# Side-chain changes in a nanobody against an HPt domain-containing protein

The target is an HPt domain-containing protein from unclassified Sulfurovum.

Target sequence: MQKLIDETEAKAYVFLKEFGFEEDEIVPIVAKGKRDLETTLKNLEQMLSRPEAYSHDQADSILHALKGLLAQMGNKEKAEETEALREHPDRQKMLAWLERSRL

Starting nanobody, numbered sequentially along the chain: QVQLVESGGGLVRTGGSLRLSCAASGSISSSAFFKWYRQAPGLQREWIATIFNGEWTFYASSVEGRFTGSRENEETVYLYLNNLEPEDTAVYYCEVVDYVANKIYWGQGTQVTVSS

A model of the two together, with the target as the first chain:
Amino acid sequence: MQKLIDETEAKAYVFLKEFGFEEDEIVPIVAKGKRDLETTLKNLEQMLSRPEAYSHDQADSILHALKGLLAQMGNKEKAEETEALREHPDRQKMLAWLERSRL
Amino acid sequence: QVQLVESGGGLVRTGGSLRLSCAASGSISSSAFFKWYRQAPGLQREWIATIFNGEWTFYASSVEGRFTGSRENEETVYLYLNNLEPEDTAVYYCEVVDYVANKIYWGQGTQVTVSS
Repeated sequence: MQKLIDETEAKAYVFLKEFGFEEDEIVPIVAKGKRDLETTLKNLEQMLSRPEAYSHDQADSILHALKGLLAQMGNKEKAEETEALREHPDRQKMLAWLERSRL
Repeated sequence: QVQLVESGGGLVRTGGSLRLSCAASGSISSSAFFKWYRQAPGLQREWIATIFNGEWTFYASSVEGRFTGSRENEETVYLYLNNLEPEDTAVYYCEVVDYVANKIYWGQGTQVTVSS
């Protein structure tokens, strides 16, 4: 998950600075966002790890939360990708997306 | 056209409490976020709180533990001012950052006066 988290952290700094946030405001926001992203991505990974553990409703809920986090931190592209995964849910596509986000 | 209206300011004694509100009078994005600032006479405007969608709230160290922000809905936020001190006397401003519309809106401010 580190690639997506690092990418989103970098985007968040640029995004928040463009809207008038100062460094002391940005640091705690980014720290919270990284922690929440880490937790949410781990929950998604656990949900997708075994076919018998997969729940469409739970995966949809996790992807919805992930979209909100990514958008709030200025990673619009990744937020849109997660929404697209919700429109045509498929465990294998979600897993492939998650593996691409690690790299 | 979006207008922000702050309200809830007033005169309170040291140790008192107030609830400020900020309401947008037009359409803003559901992902827009609100900031609270204050400006005392002769001082620069000071950031005090940021309220995102969800339970993400952030505070300046000067008010953390005493002030609490909450979001009522997409267009309205509150700022609860507790245990007020004379040093909290200022005009309190609301700002909305609507990053989808690429717009920033400011309110007119509401006066808070804390007497000894």

All structures and outcomes below are computed predictions, and none has been tested by experiment.

Trial 1. K35W, in CDR1, is predicted to weaken binding greatly. The binder's K35 lies against target F21 and forms a salt bridge with target E25, whereas the tryptophan variant has no reliable bound structure. Removing the positive charge and adding a bulky ring may both contribute. The starting design is kept.

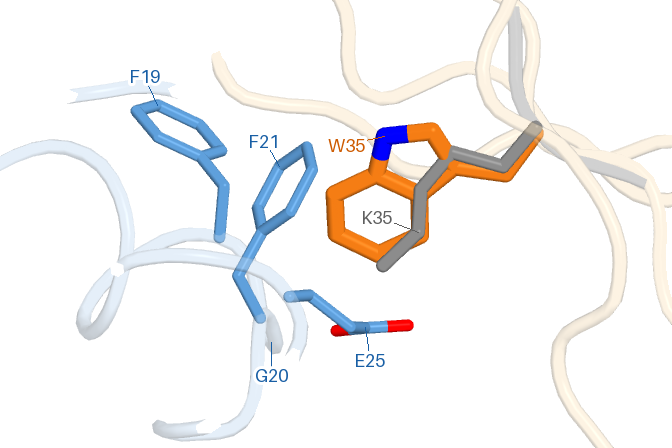
K35W overlaid on the earlier design's pose, with the old side chain in gray, the new one in orange and target F19, G20, F21 and E25 in blue. These views use one predicted model apiece and draw its polar contacts as dashes; a bond that most other predictions lack is treated as absent in the text.

Trial 2. Against the starting design, the CDR3 variant Y99I wins on predicted affinity. Isoleucine keeps the tyrosine's hydrophobic contacts with target F15 and F19 and also reaches target Q72. Binder F33 now touches Q72 and binder T50 hydrogen-bonds to target E25, although binder N53 loses its backbone hydrogen bond to Q72. The gain may come from this wider rearrangement. Y99I is carried forward.

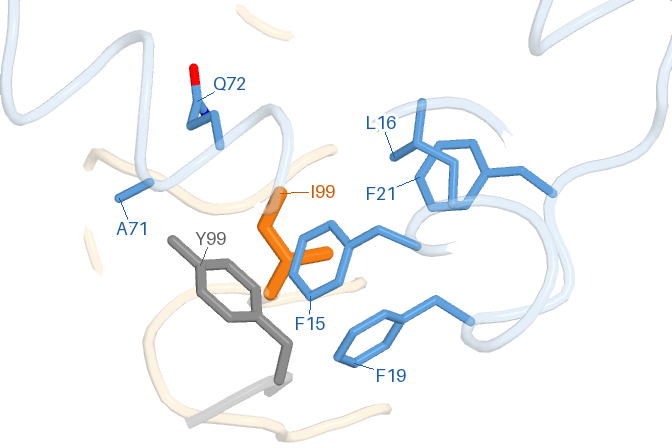
Y99I with target F15, L16, F19, F21, A71 and Q72.

Trial 3. Introducing F58L in CDR2 and V97G in CDR3 is expected to lower binding. Binder F58 rests on P28, I29 and K32 of a target helix, and leucine trades the K32 contact for one with target E25. Glycine gives up the valine's contacts with target F19 and F21. Both changes remove hydrophobic surface, and either could be responsible. Neither is kept.

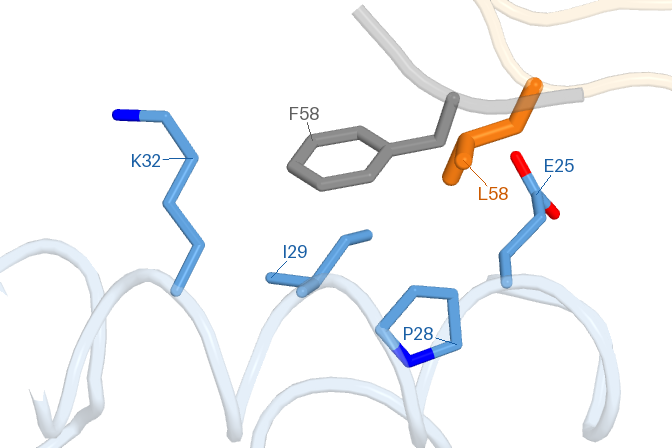
F58L with target E25, P28, I29 and K32.

Trial 4. S31D in CDR1 and D98E in CDR3 are predicted to leave binding about the same. Binder residue 31 keeps its hydrogen bond to target Q72, a backbone interaction that needs no particular side chain. Binder residue 98 only grazes target F19 in either form. Both side chains appear peripheral, and the pair is not adopted.

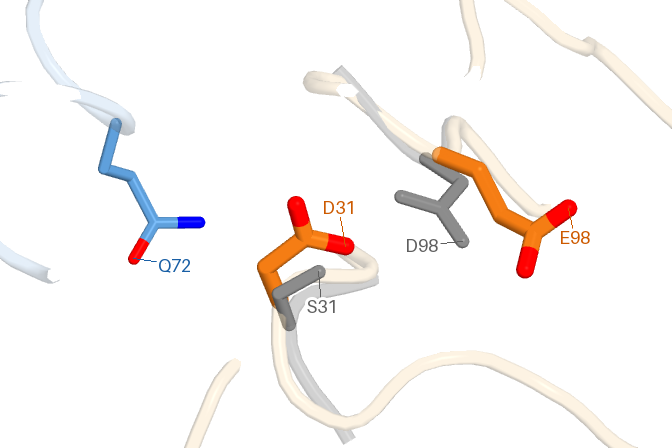
S31D and D98E with target Q72.

Trial 5. Against the best design so far, the variant with F33L in CDR1 and F52Y in CDR2 loses on predicted affinity. Binder F33 sits against target F21 and Q72, which the smaller leucine hardly reaches. Tyrosine at 52 contacts Q72 as phenylalanine does. The contacts point toward position 33, but the trial does not separate the changes. Both are dropped.

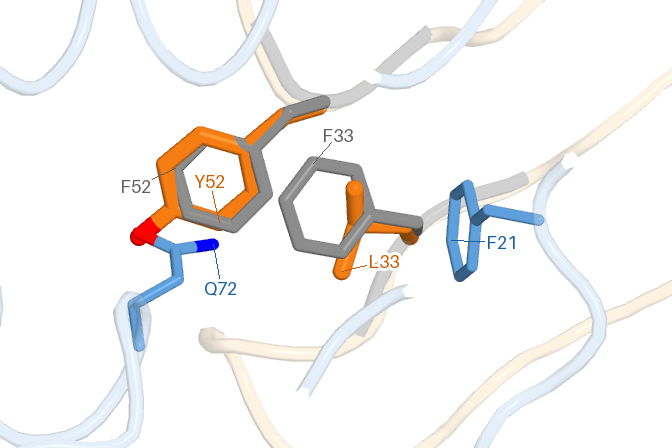
F33L and F52Y with target F21 and Q72.

Trial 6. Introducing F52N is expected to leave binding essentially intact. The binder's ring at 52 lies against target Q72, and asparagine replaces this contact with a hydrogen bond to the same residue. An amide is a natural partner for glutamine, and the aromatic ring appears dispensable here. The best design so far still carries only Y99I.

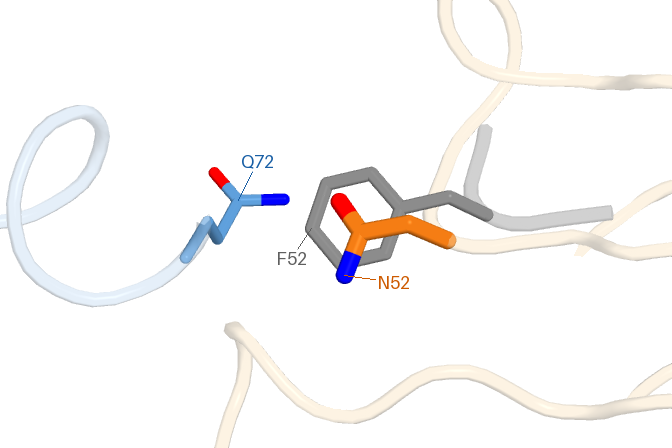
F52N with target Q72.

Trial 7. F33N is predicted to weaken binding sharply. Asparagine loses the contact with target Q72 and only brushes target F21. Binder E55 also loses a salt bridge to target K32, along with an unfavorable approach to target D36. A small polar group is probably a poor substitute for a ring beside the hydrophobic F21. The binder retains F33.

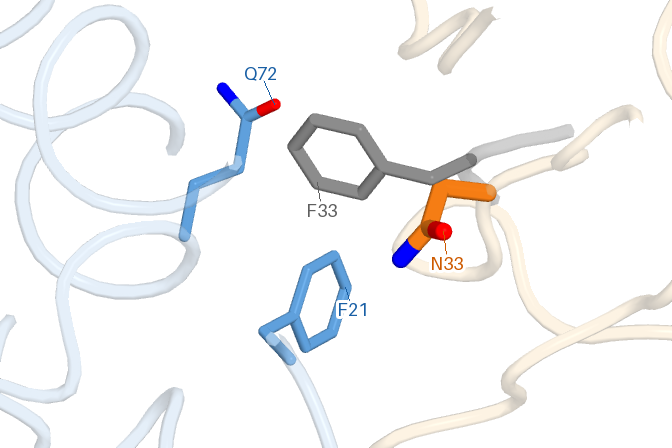
F33N with target F21 and Q72.

Trial 8. Against the best design so far, the V97D variant loses heavily on predicted affinity. Binder V97 nestles against target F19 and F21, and with aspartate no dependable binding mode emerges. A likely reason is the cost of removing water from a carboxylate placed against phenylalanine rings, which offer no compensating charge. Valine stays.

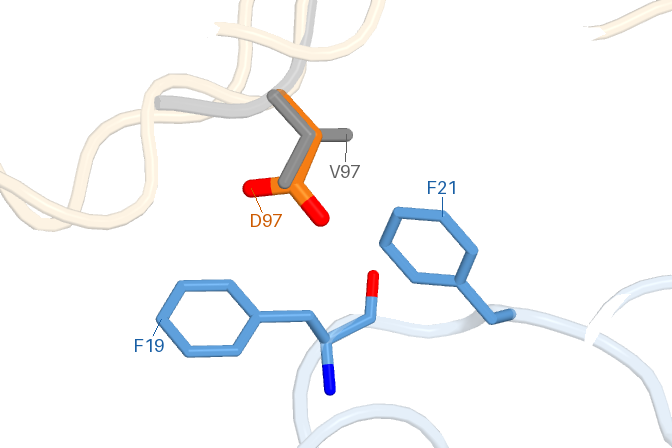
V97D overlaid on the earlier design's pose, with target F19 and F21.

Trial 9. Introducing T50N and F52Y, both in CDR2, is expected to lower binding. Binder T50 touches and hydrogen-bonds to target E25, while asparagine makes only glancing contact with target F21, E25 and I29. Y52 remains against target Q72. The lost hydrogen bond may matter, but F52Y is also present in trial 5 and cannot be excluded. The pair is discarded.

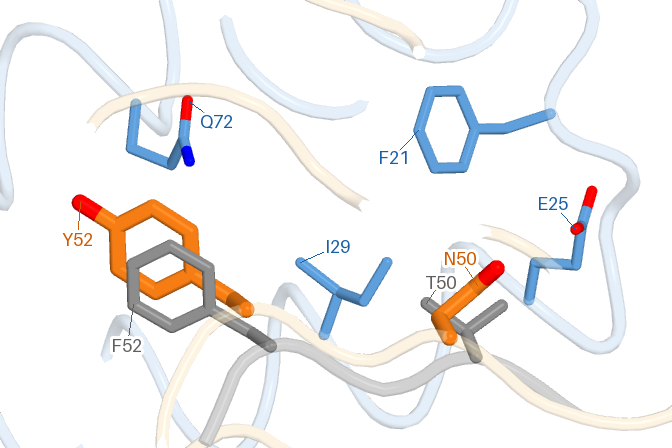
T50N and F52Y with target F21, E25, I29 and Q72.

Trial 10. N102G, in CDR3, is predicted to leave binding roughly unchanged. Binder N102 contacts target F19, which glycine scarcely touches, and binder T50 loosens against target E25. The polar asparagine probably gains little from lying on an aromatic ring. The change is not carried forward.

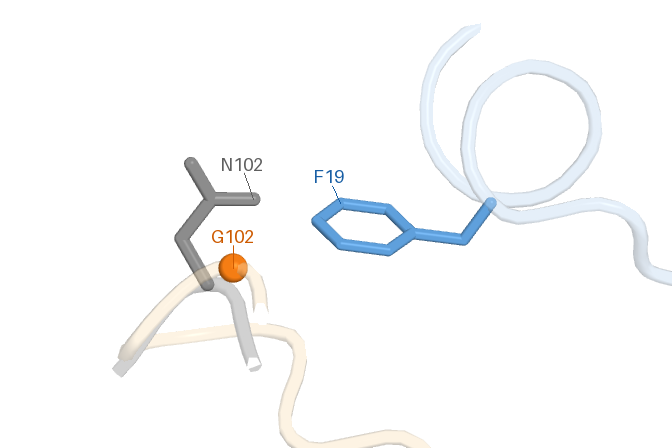
N102G with target F19.

Trial 11. Against the best design so far, the F52A variant wins on predicted affinity. Alanine makes little contact with target Q72, but binder S31 now lies against that residue and binder F33 extends to target L16 and I29. Binder E55 loses both its salt bridge to target K32 and its proximity to the like-charged D36. A very small residue at 52 may let F33 settle into the hydrophobic surface. F52A is carried forward with Y99I.

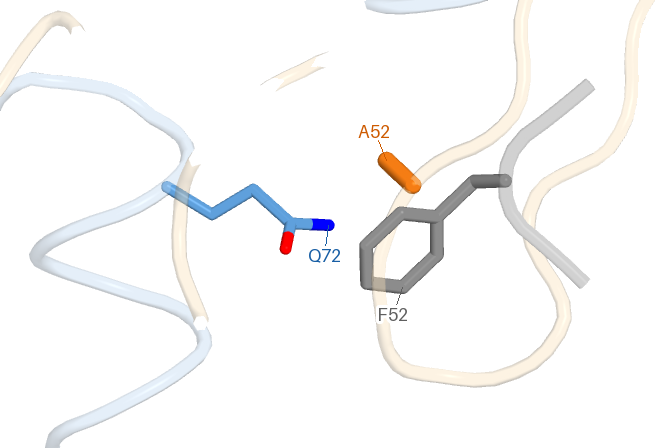
F52A with target Q72.

Trial 12. Introducing W56S in CDR2 is expected to lower binding. Binder W56 spans two target helices, touching I29, K32 and G33 on one and L69 and Q72 on the other, and it hydrogen-bonds to target D36. Serine offers only a hydrogen bond to K32, which seems insufficient to replace the broad indole ring. Tryptophan is retained.

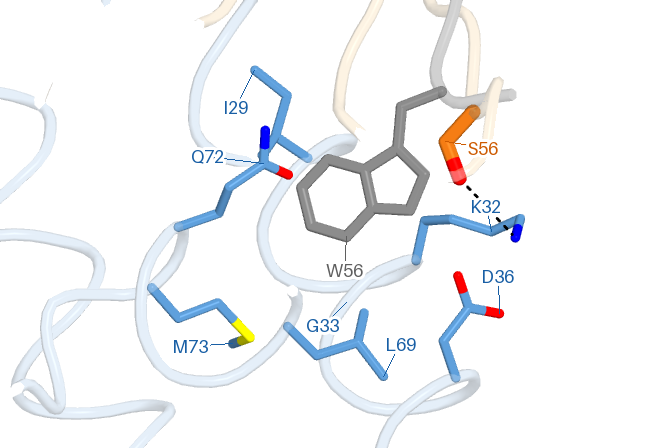
W56S with target I29, K32, G33, D36, L69, Q72 and M73.

Trial 13. F58Y is predicted to weaken binding greatly. Tyrosine touches target P28, I29 and K32 just as phenylalanine does, so its own contacts do not explain the result. Elsewhere, binder F33 loses target I29, and binder W56 exchanges target K32 for M73. The added hydroxyl may disturb neighboring side chains, although this is uncertain. F58 stays.

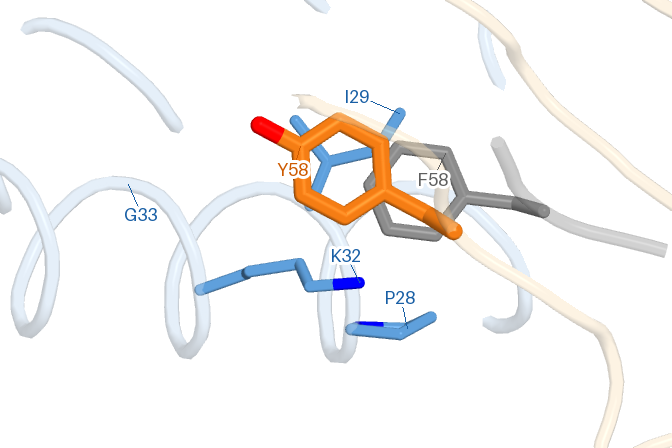
F58Y with target P28, I29, K32 and G33.

Trial 14. Against the best design so far, the F33V variant loses by a wide margin on predicted affinity. Binder F33 reaches target L16, F21, I29 and Q72, whereas valine reaches only F21. Binder N53 also loses its backbone hydrogen bond to Q72. Together with the leucine and asparagine variants, this suggests that the position needs the size of a ring as well as hydrophobicity. The change is rejected.

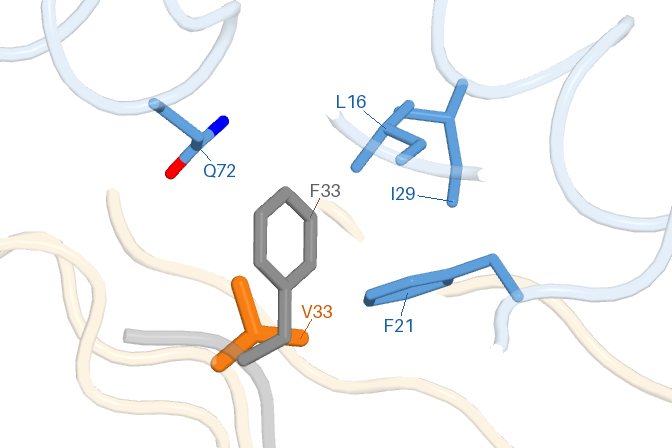
F33V with target L16, F21, I29 and Q72.

Trial 15. Introducing S31G and I99Y is expected to raise binding. Glycine gives up most of the serine's contact with target A71 and Q72, while the restored tyrosine adds target F15 and A71 to the F19 and Q72 contacts of isoleucine. Binder T50 loses its hydrogen bond to target E25. Trial 2 favors isoleucine, but with S31 and F52 present, so glycine or the earlier F52A may make room for tyrosine. Neither change is tested alone in this background, and both are carried forward.

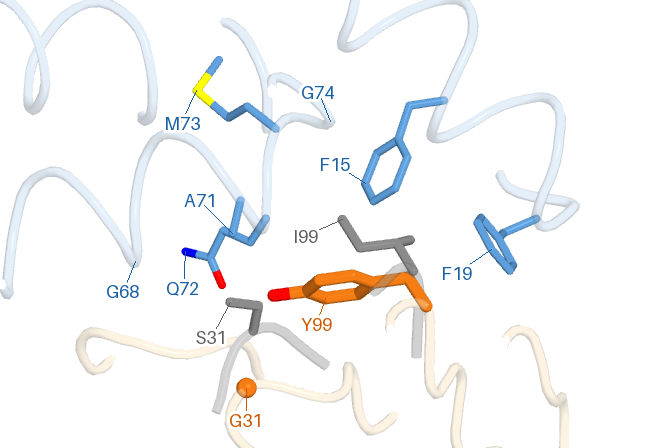
I99Y and S31G with target F15, F19, G68, A71, Q72, M73 and G74.

Trial 16. F58I is predicted to weaken binding severely. Isoleucine keeps target P28 and I29 but loses target K32, as leucine does in trial 3. Hydrogen bonds from binder W56 to target D36 and from binder N53 to target Q72 also disappear. The flat phenyl ring may both cover the lysine's aliphatic stem and help position the rest of CDR2. The change is not kept.

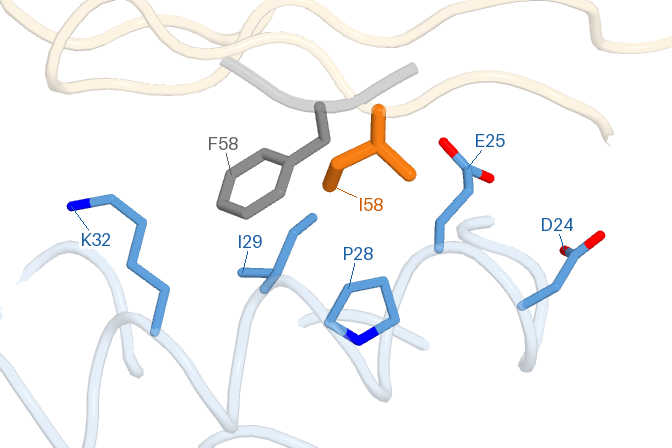
F58I with target D24, E25, P28, I29 and K32.

Trial 17. Against the best design so far, the W56G variant loses heavily on predicted affinity. Glycine only skims target K32, giving up the tryptophan's contacts across both helices and its hydrogen bond to target D36. As with serine, the missing indole is the likely cause, and glycine may also make the loop more flexible. W56 remains.

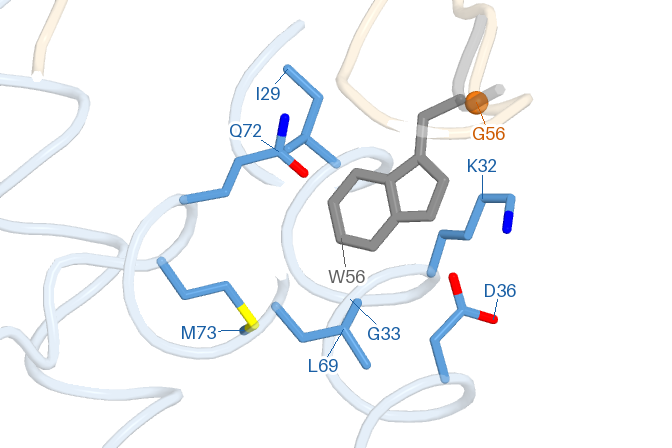
W56G with target I29, K32, G33, D36, L69, Q72 and M73.

Trial 18. Introducing F33V and V97L is expected to lower binding greatly. Binder F33 covers target L16, F21 and Q72, and binder V97 meets target F19 and F21, but the variant has no trustworthy pose. F33V alone is strongly unfavorable in trial 14, so little can be inferred about leucine at 97. Both changes are dropped.

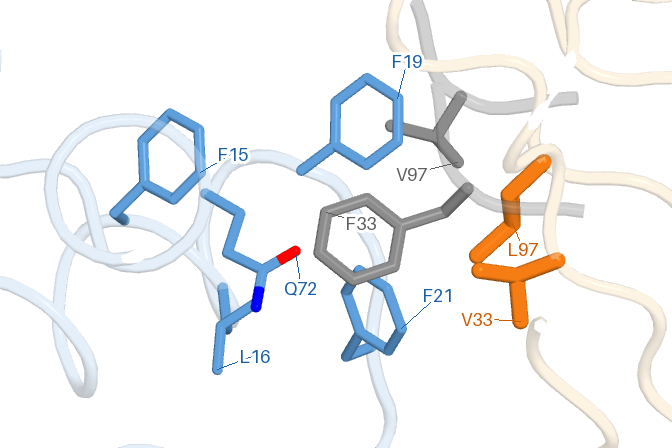
F33V and V97L with target F15, L16, F19, F21 and Q72.

The best design overall comes from trial 15. It is predicted to bind far better than the starting design, with a confidently modelled interface. Because position 99 returns to tyrosine, it differs from the start only by S31G and F52A.

Final sequence: QVQLVESGGGLVRTGGSLRLSCAASGSISSGAFFKWYRQAPGLQREWIATIANGEWTFYASSVEGRFTGSRENEETVYLYLNNLEPEDTAVYYCEVVDYVANKIYWGQGTQVTVSS

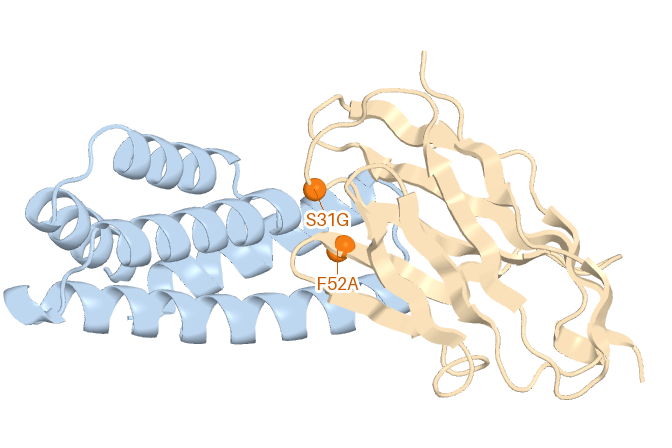
The final complex, with the target in pale blue, the binder in pale orange and the side chains that differ from the start as orange spheres.

The predictions favor a binder that covers the target's F15, L16, F19 and F21 with hydrophobic side chains. Phenylalanine at binder position 33 and valine at 97 serve this patch, supported by I104 and by Y99, for which isoleucine can be preferable in another background. Along the target helix running from E25 to D36, they favor lysine at binder position 35 for the salt bridge to E25, which binder W47 also contacts. They also favor phenylalanine at 58 over target P28, I29 and K32, and tryptophan at 56 to span the helices and hydrogen-bond to target D36.

Near target Q72, where binder N53 makes a backbone hydrogen bond, the predictions favor alanine at 52 and glycine at 31, the latter tested only alongside Y99. Binder positions 98 and 102 appear tolerant of the changes tried. The changes to avoid are smaller side chains at 33 or 56, a negative charge at 97, tryptophan in place of K35, and even close substitutes for F58.